Target, an EfeO-type cupredoxin-like domain-containing protein from Hyphomicrobiales: MTSAFRRLIAASMLAGFGAWSAAAQTAPTGAAPAAVAPAYTPTNAAGQIEVVLKDHVFTPSQIRVPAGKRTQLLIKNQDPTADEFDSSALKVEKVVGGNSEGVVRLRELDPGTYPFMGEFNPTTAQGVVIAE

Starting design, a 74-residue helical minibinder: SEAAQRLAKLVFKEVLREFGDSEEVREFGAAMATLVLREYPDLLEEKIEEVLEEIVKAFPKDFEEFLEEKRRAQ

The predicted pose of the binder on its target:
């Protein structure tokens, strides 16, 4: 356990620089009003929605899925330490270890908004699944 | 395994209970949860309490080592 700690801590210290300098996103508007159609979050070749967890933040934090269909999220934890994808609305609790991946299987959802969080870092690791 | 998942969550909660809820303590707890998932992939449900007790007994030593390694990395 001791040497595993040293490797784990070293990885977490390397992640801390320059990732966040202020929300310098150039697109603060959430919508282009003209001709808006529902755009589901893209899937990878396996049909899974990839969600990256890094610096205790889920990206994307807003995930759009088709209502009435089962979907899978691939949680790619790029932090060196675990977090728990947790949602009472989705009825899911899944711990994903540091530098690991985990699959979250979503049931068929009625239209609506379903919050989730990283239970180990709930003030920063937040998001929603939107079924429509 | 589901037992390993449950143990990882219990270890995290026990870390917060013993050391308080701060960013540094959460990092330690999340590191401990990571190690649980790696070290006990085939944990049996009936072993959870026994293994948890052994992990908690080592918390003071493990936390001191975590803090020491964190200082060295800065």
């Amino acid at each position: 356990m001791t040497s595993a700690f040293r490797r784990l801590i070293a990885a977490s210290m390397l992640a801390g620089f320059g990732a966040w300098s202020a929300a310098a996103q150039t697109a603060p508007t959430g919508a282009a009003p003209a001709a808006v159609a529902p755009a589901y979050t893209p899937t990878n070749a396996a049909g899974q929605i990839e969600v990256v967890l890094k610096d205790h933040v889920f990206t994307p934090s807003q995930i759009r899925v088709p209502a009435g269909k089962r979907t899978q999220l691939l949680i790619k934890n790029q932090d060196p330490t675990a977090d728990e994808f947790d949602s009472s609305a989705l009825k899911v609790e899944k711990v994903v270890g540091g530098n690991s991946e985990g699959v979250v299987r979503l049931r068929e959802l009625d239209p609506g908004t379903y919050p989730f969080m990283g239970e180990f870092n709930p003030t920063t690791a937040q998001g929603v699944v939107i079924a429509e | 395994s589901e037992a390993a998942q449950r143990l990882a969550k219990l270890v995290f909660k026990e870390v917060l209970r013993e050391f308080g809820d701060s960013e540094e303590v959460r990092e330690f707890g999340a590191a401990m949860a990571t190690l649980v998932l790696r070290e006990y992939p085939d944990l049996l449900e009936e072993k959870i309490e026994e293994v948890l007790e052994e992990i908690v007994k080592a918390f003071p030593k493990d936390f001191e080592e975590f803090l020491e390694e964190k200082r060295r990395a800065q």

The site has two parts. The target's N-terminal helix presents hydrophobic Phe5, Leu8, Ile9 and Met13, along with Arg6, to binder helices 2 and 3. Nearby target strands and loops, including Thr81, Ala82, Glu84, Glu93, Val95 and Phe120, meet helices 1 and 2. All structures and outcomes here are computed predictions, not experimental results.

## Round 1: L35W

Set against the starting design, the L35W variant is predicted to bind less well. Leu35 in helix 2 rests against target Ala4 and Phe5, whereas tryptophan finds no lasting contact, probably because it is too bulky. Leucine stays.

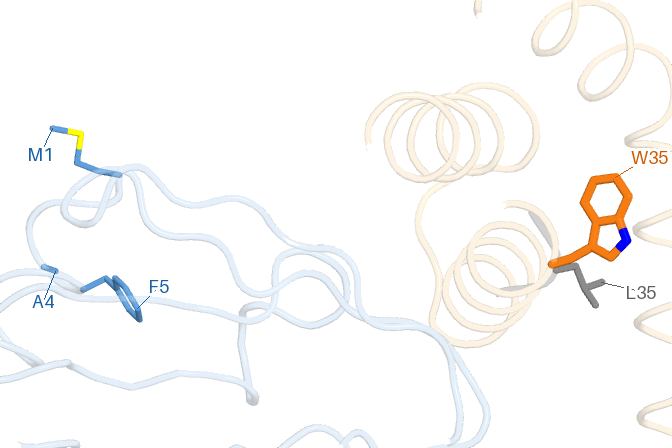
L35W, with the old side chain in gray, the new one in orange, and target Met1, Ala4 and Phe5 in blue. Dashes in these pictures mark polar contacts in a single prediction; the text goes by what most predictions agree on, which may be fewer bonds.

## Round 2: E23P

The predicted effect of E23P on affinity is beneficial. Neither residue holds a contact with the target, and binder Glu69 and Ala73 lose their packing against target Ile9 and Met13, respectively, so contacts do not explain the gain. Proline may help organize the start of helix 2. The mutation is carried forward.

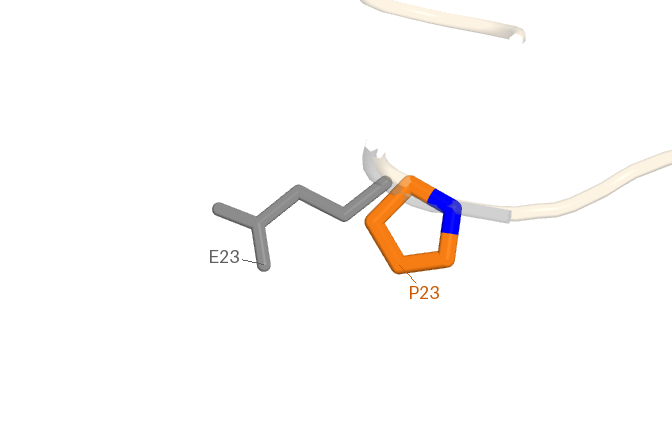
E23P, with no target residue near enough to draw.

## Round 3: A31L

A31L seems to enhance modelled affinity. In the running best, Ala31 in helix 2 only grazes target Thr81, while leucine fits against Leu8, Ile9, Ser12 and Thr81. Binder Thr34, Glu69 and Lys70 also pick up packing along the target helix. The larger side chain plausibly fills a gap between the two parts of the site, and it is kept.

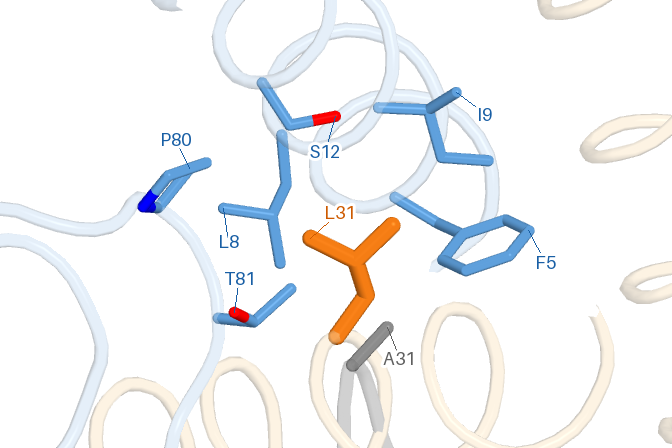
A31L among target Phe5, Leu8, Ile9, Ser12, Pro80 and Thr81.

## Round 4: K13R

K13R in the binder is expected to leave affinity intact. The swap preserves a positive charge on helix 1, and neither side chain steadily engages the target. Lysine stays.

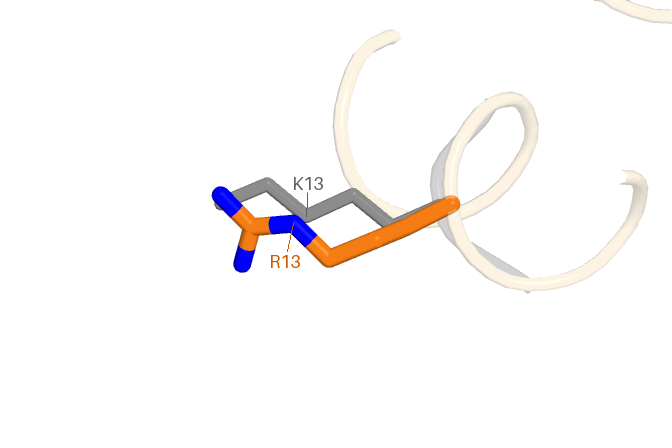
K13R, with no target residue within drawing range.

## Round 5: L31F

Against the running best, the L31F variant shows inferior predicted binding. Phenylalanine gives up leucine's contacts with the target helix and merely brushes target Thr81. Binder Phe28, Thr34 and Leu35 lose packing too, suggesting that the rigid ring does not fit the space. Leu31 is retained.

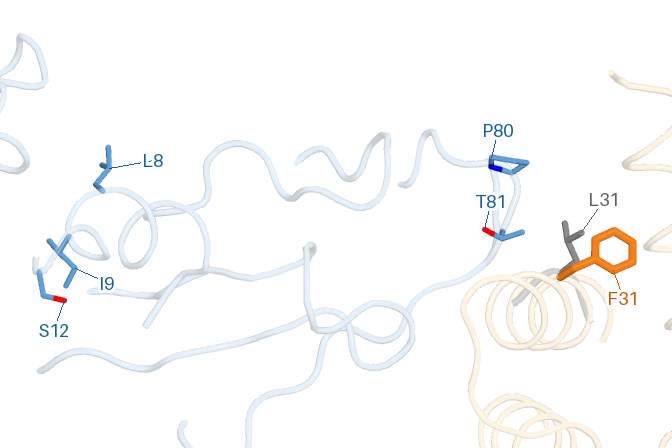
L31F beside target Leu8, Ile9, Ser12, Pro80 and Thr81.

## Round 6: D62E

No effect on affinity is expected from D62E. Either acid lies against target Phe5 from helix 3, so the extra length appears to add little. Binder Leu31 loses touch with target Ser12. Asp62 stays.

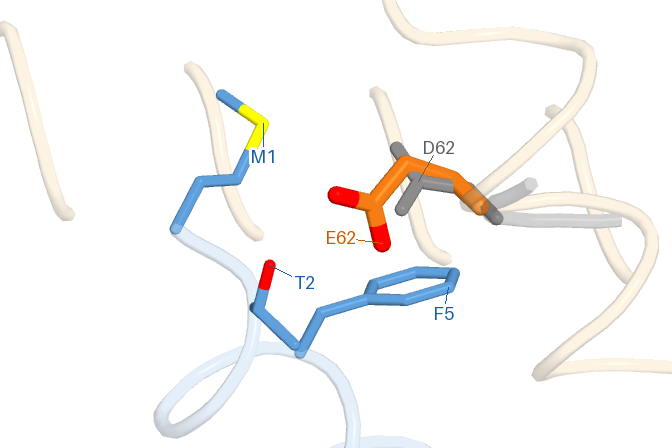
D62E near target Met1, Thr2 and Phe5.

## Round 7: A30G

A30G appears to enhance computed affinity. This helix 2 position loses its packing against target Thr81 but keeps its backbone hydrogen bond to Ala82. Binder Leu31 now reaches target Pro80, and Thr34 hydrogen bonds to that proline's backbone, although binder Ala33 leaves target Phe120. Removing the methyl group may let the helix settle closer to the loop, outweighing glycine's usual cost to helix stability. Gly30 joins the running best.

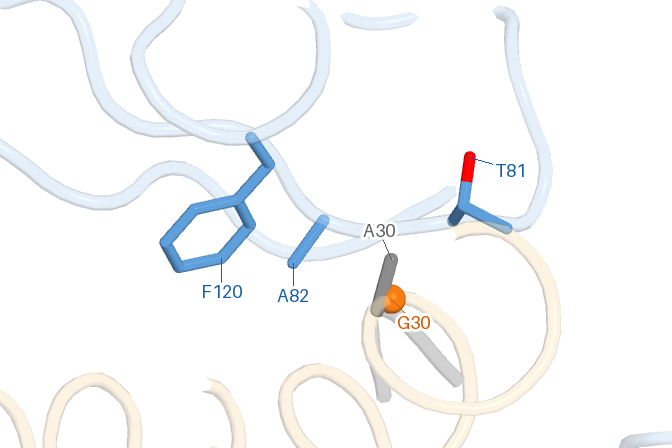
A30G with target Thr81, Ala82 and Phe120.

## Round 8: F12E

F12E is expected to lower affinity for the target. Both side chains reach target Phe120 from helix 1, but a charged carboxylate is probably a poorer partner for that ring than another aromatic. Phe12 stays.

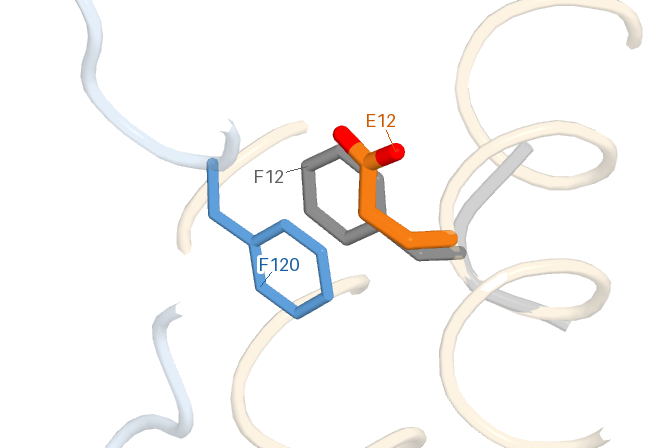
F12E next to target Phe120.

## Round 9: E65R

The E65R variant is indistinguishable from the running best in predicted binding. Glu65 in helix 3 forms a salt bridge with target Arg6, while arginine lies against it despite their like charges. The bridge may contribute little, or the packing may compensate. Glu65 stays.

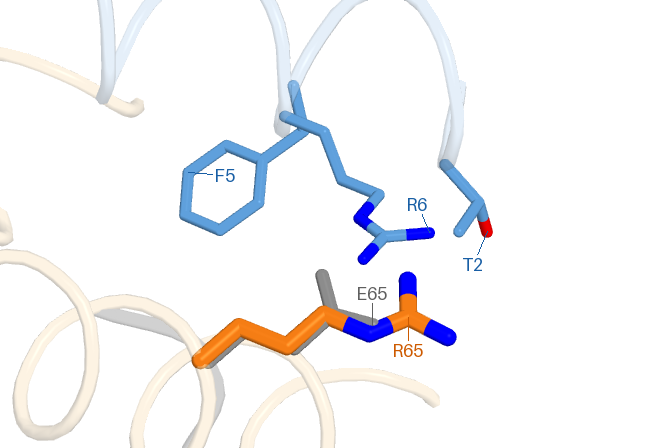
E65R near target Thr2, Phe5 and Arg6.

## Round 10: L35I

For L35I, no effect on affinity is predicted. Isoleucine keeps target Met1 and Phe5 as neighbours and trades Ala4 for Leu8, while binder Tyr40 gains contact with Met1. An aliphatic side chain of the same size seems to serve equally well. The mutation is not kept.

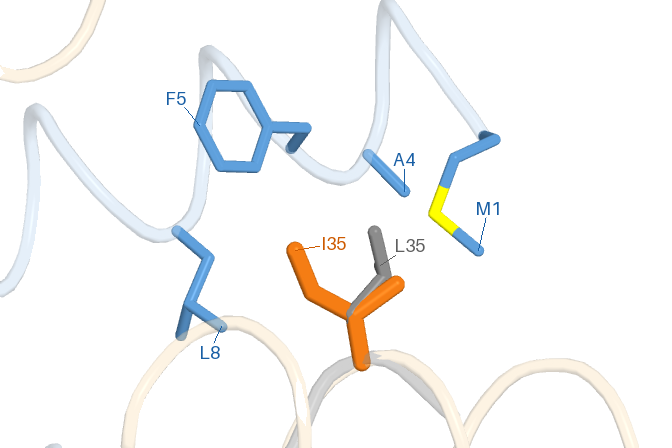
L35I among target Met1, Ala4, Phe5 and Leu8.

## Round 11: A73W

A73W seems to leave modelled affinity intact. At the end of helix 3, alanine touches target Met13, and tryptophan extends to Leu14 and Phe17 as well. Binder Tyr40 also meets target Met1. The contacts do not explain why this added packing brings no gain. Ala73 stays.

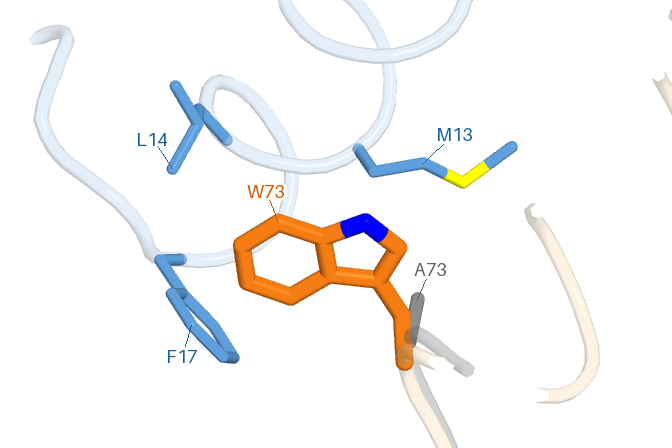
A73W with target Met13, Leu14 and Phe17.

## Round 12: Q5Y

Q5Y in binder helix 1 is expected to preserve affinity. Tyrosine still leans on target Val95 but replaces glutamine's hydrogen bond to that backbone with one to Lys94. Binder Leu37 loses Val95, while Thr34 gains packing against target Gly98. These exchanges may cancel out, and Gln5 stays.

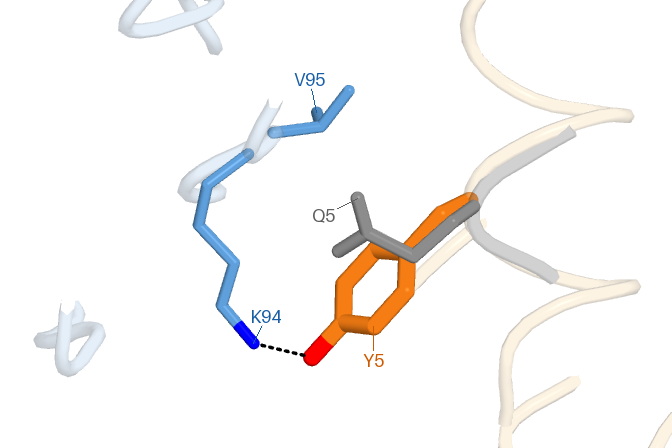
Q5Y beside target Lys94 and Val95.

## Round 13: D62H

Compared with the running best, the D62H variant is predicted to bind about equally well. Histidine, like aspartate, sits against target Phe5. Binder Leu31 moves from target Ile9 to Phe5, and binder Glu68 and Glu69 gain contacts with target Arg6. Position 62 apparently does not need a negative charge, but Asp62 remains.

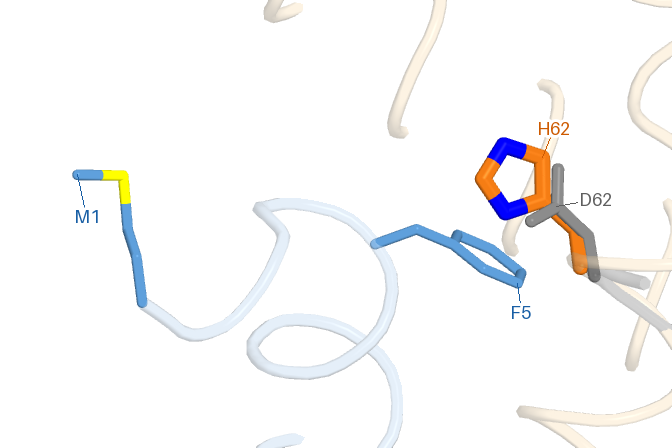
D62H near target Met1 and Phe5.

## Round 14: K61R

No change in affinity is expected from K61R. Lys61 in helix 3 only skims target Thr2, and arginine has no stable partner, suggesting a peripheral position. Binder Leu35 gains target Leu8 as Leu31 loses target Ile9. Lysine stays.

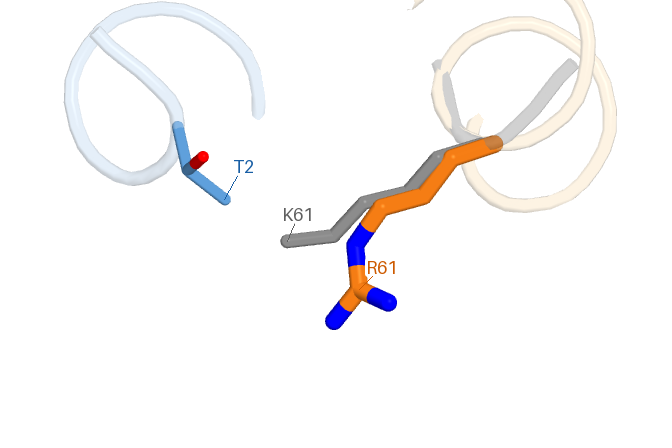
K61R near target Thr2.

## Round 15: T34S

T34S appears to leave computed affinity unchanged. Thr34 in helix 2 touches target Leu8 and hydrogen bonds to the backbones of Pro80, Ala82 and Gly98. Serine keeps only the Gly98 bond and nestles against Ala82. Binder Arg38 loses its own bond to Gly98, while Ala33 regains target Phe120, perhaps offsetting the losses. Thr34 stays.

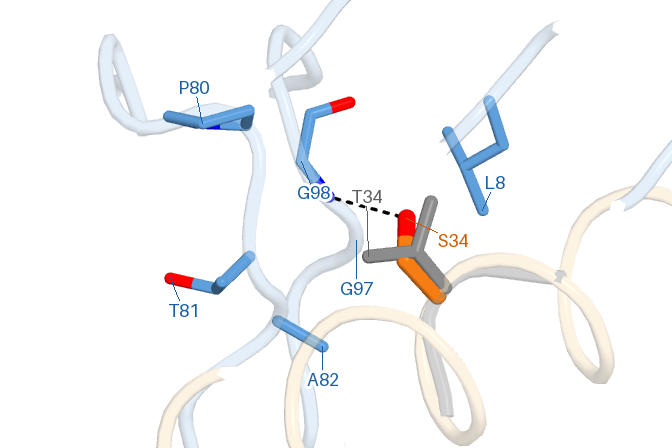
T34S among target Leu8, Pro80, Thr81, Ala82, Gly97 and Gly98.

## Round 16: F28M

F28M is expected to reduce affinity for the target. Phe28 in helix 2 rests against target Phe5, whereas methionine holds no contact. The binder shifts, with Leu31 losing target Leu8 and Ile9, and Met32 losing target Phe5. The aromatic pair probably helps seat the target helix. Phe28 is retained.

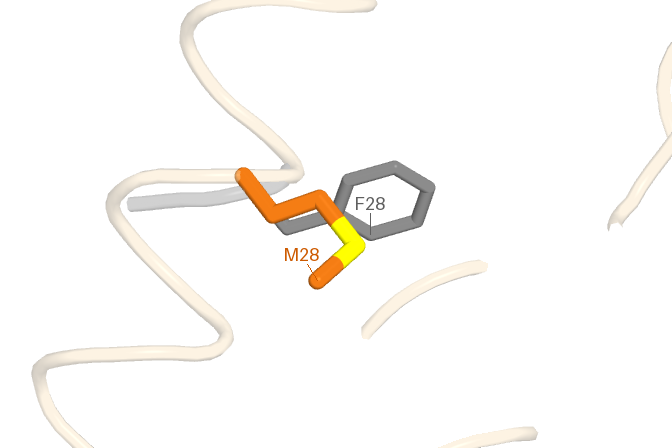
F28M, with the old binder overlaid on the new pose and no target residue close enough to draw.

## Round 17: F66L

Set against the running best, the F66L variant has weaker predicted binding. Phe66 in helix 3 spans target Ile9 and Met13, and the smaller leucine holds neither. The binder repositions: Phe28 switches from target Phe5 to Ile9, and binder Leu31 and Thr34 lose packing. New contacts, including a hydrogen bond from binder Glu27 to target His56, apparently fail to compensate. Phe66 stays.

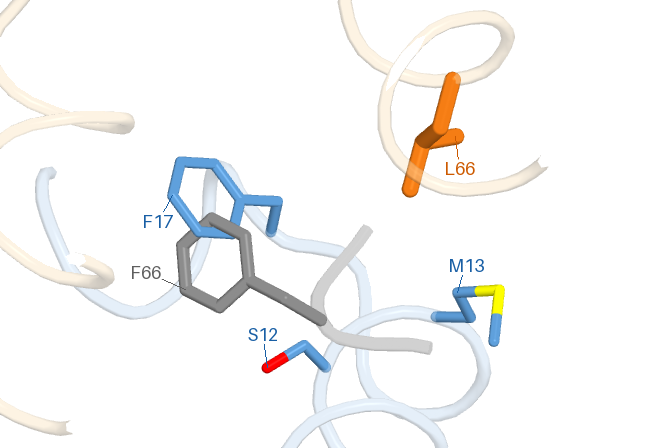
F66L, with the old binder overlaid on the new pose, beside target Ser12, Met13 and Phe17.

## Round 18: A73Y

The predicted effect of A73Y on affinity is neutral. Tyrosine adds target Leu14 to alanine's contact with Met13, but as with tryptophan, extra packing at this helix end seems to matter little. The running best is unchanged.

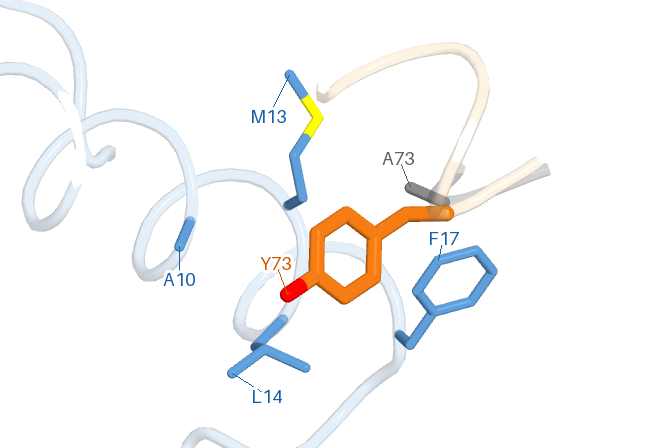
A73Y with target Ala10, Met13, Leu14 and Phe17.

## The overall best design

The best design carries E23P, A30G and A31L, and is predicted to bind far better than the start: SEAAQRLAKLVFKEVLREFGDSPEVREFGGLMATLVLREYPDLLEEKIEEVLEEIVKAFPKDFEEFLEEKRRAQ

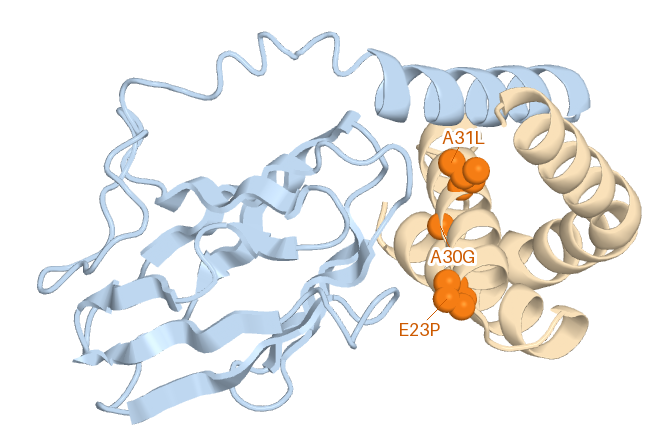
The final complex, with the target in pale blue, the binder in pale orange, and the E23P, A30G and A31L changes as orange spheres.

The predictions favor closely fitted hydrophobic side chains along the target's N-terminal helix: phenylalanine at binder position 28 for target Phe5, phenylalanine at 66 for target Ile9 and Met13, leucine at 31 between helix and loop, and leucine or isoleucine at 35. They also favor Phe12 against target Phe120, glycine at 30 beside the target's Ala82 backbone, and proline at 23, away from the interface. Binder Lys9 pairs with target Glu84 and Glu93, and binder Arg26 hydrogen bonds to the backbone of target Phe120, though neither is tested.

The substitutions tried at binder positions 5, 13, 34, 61, 62, 65 and 73 make little predicted difference, even when they add contacts. The changes the predictions disfavor are bulky rings at 31 or 35, a negative charge at 12, and loss of the aromatic ring at 28 or 66.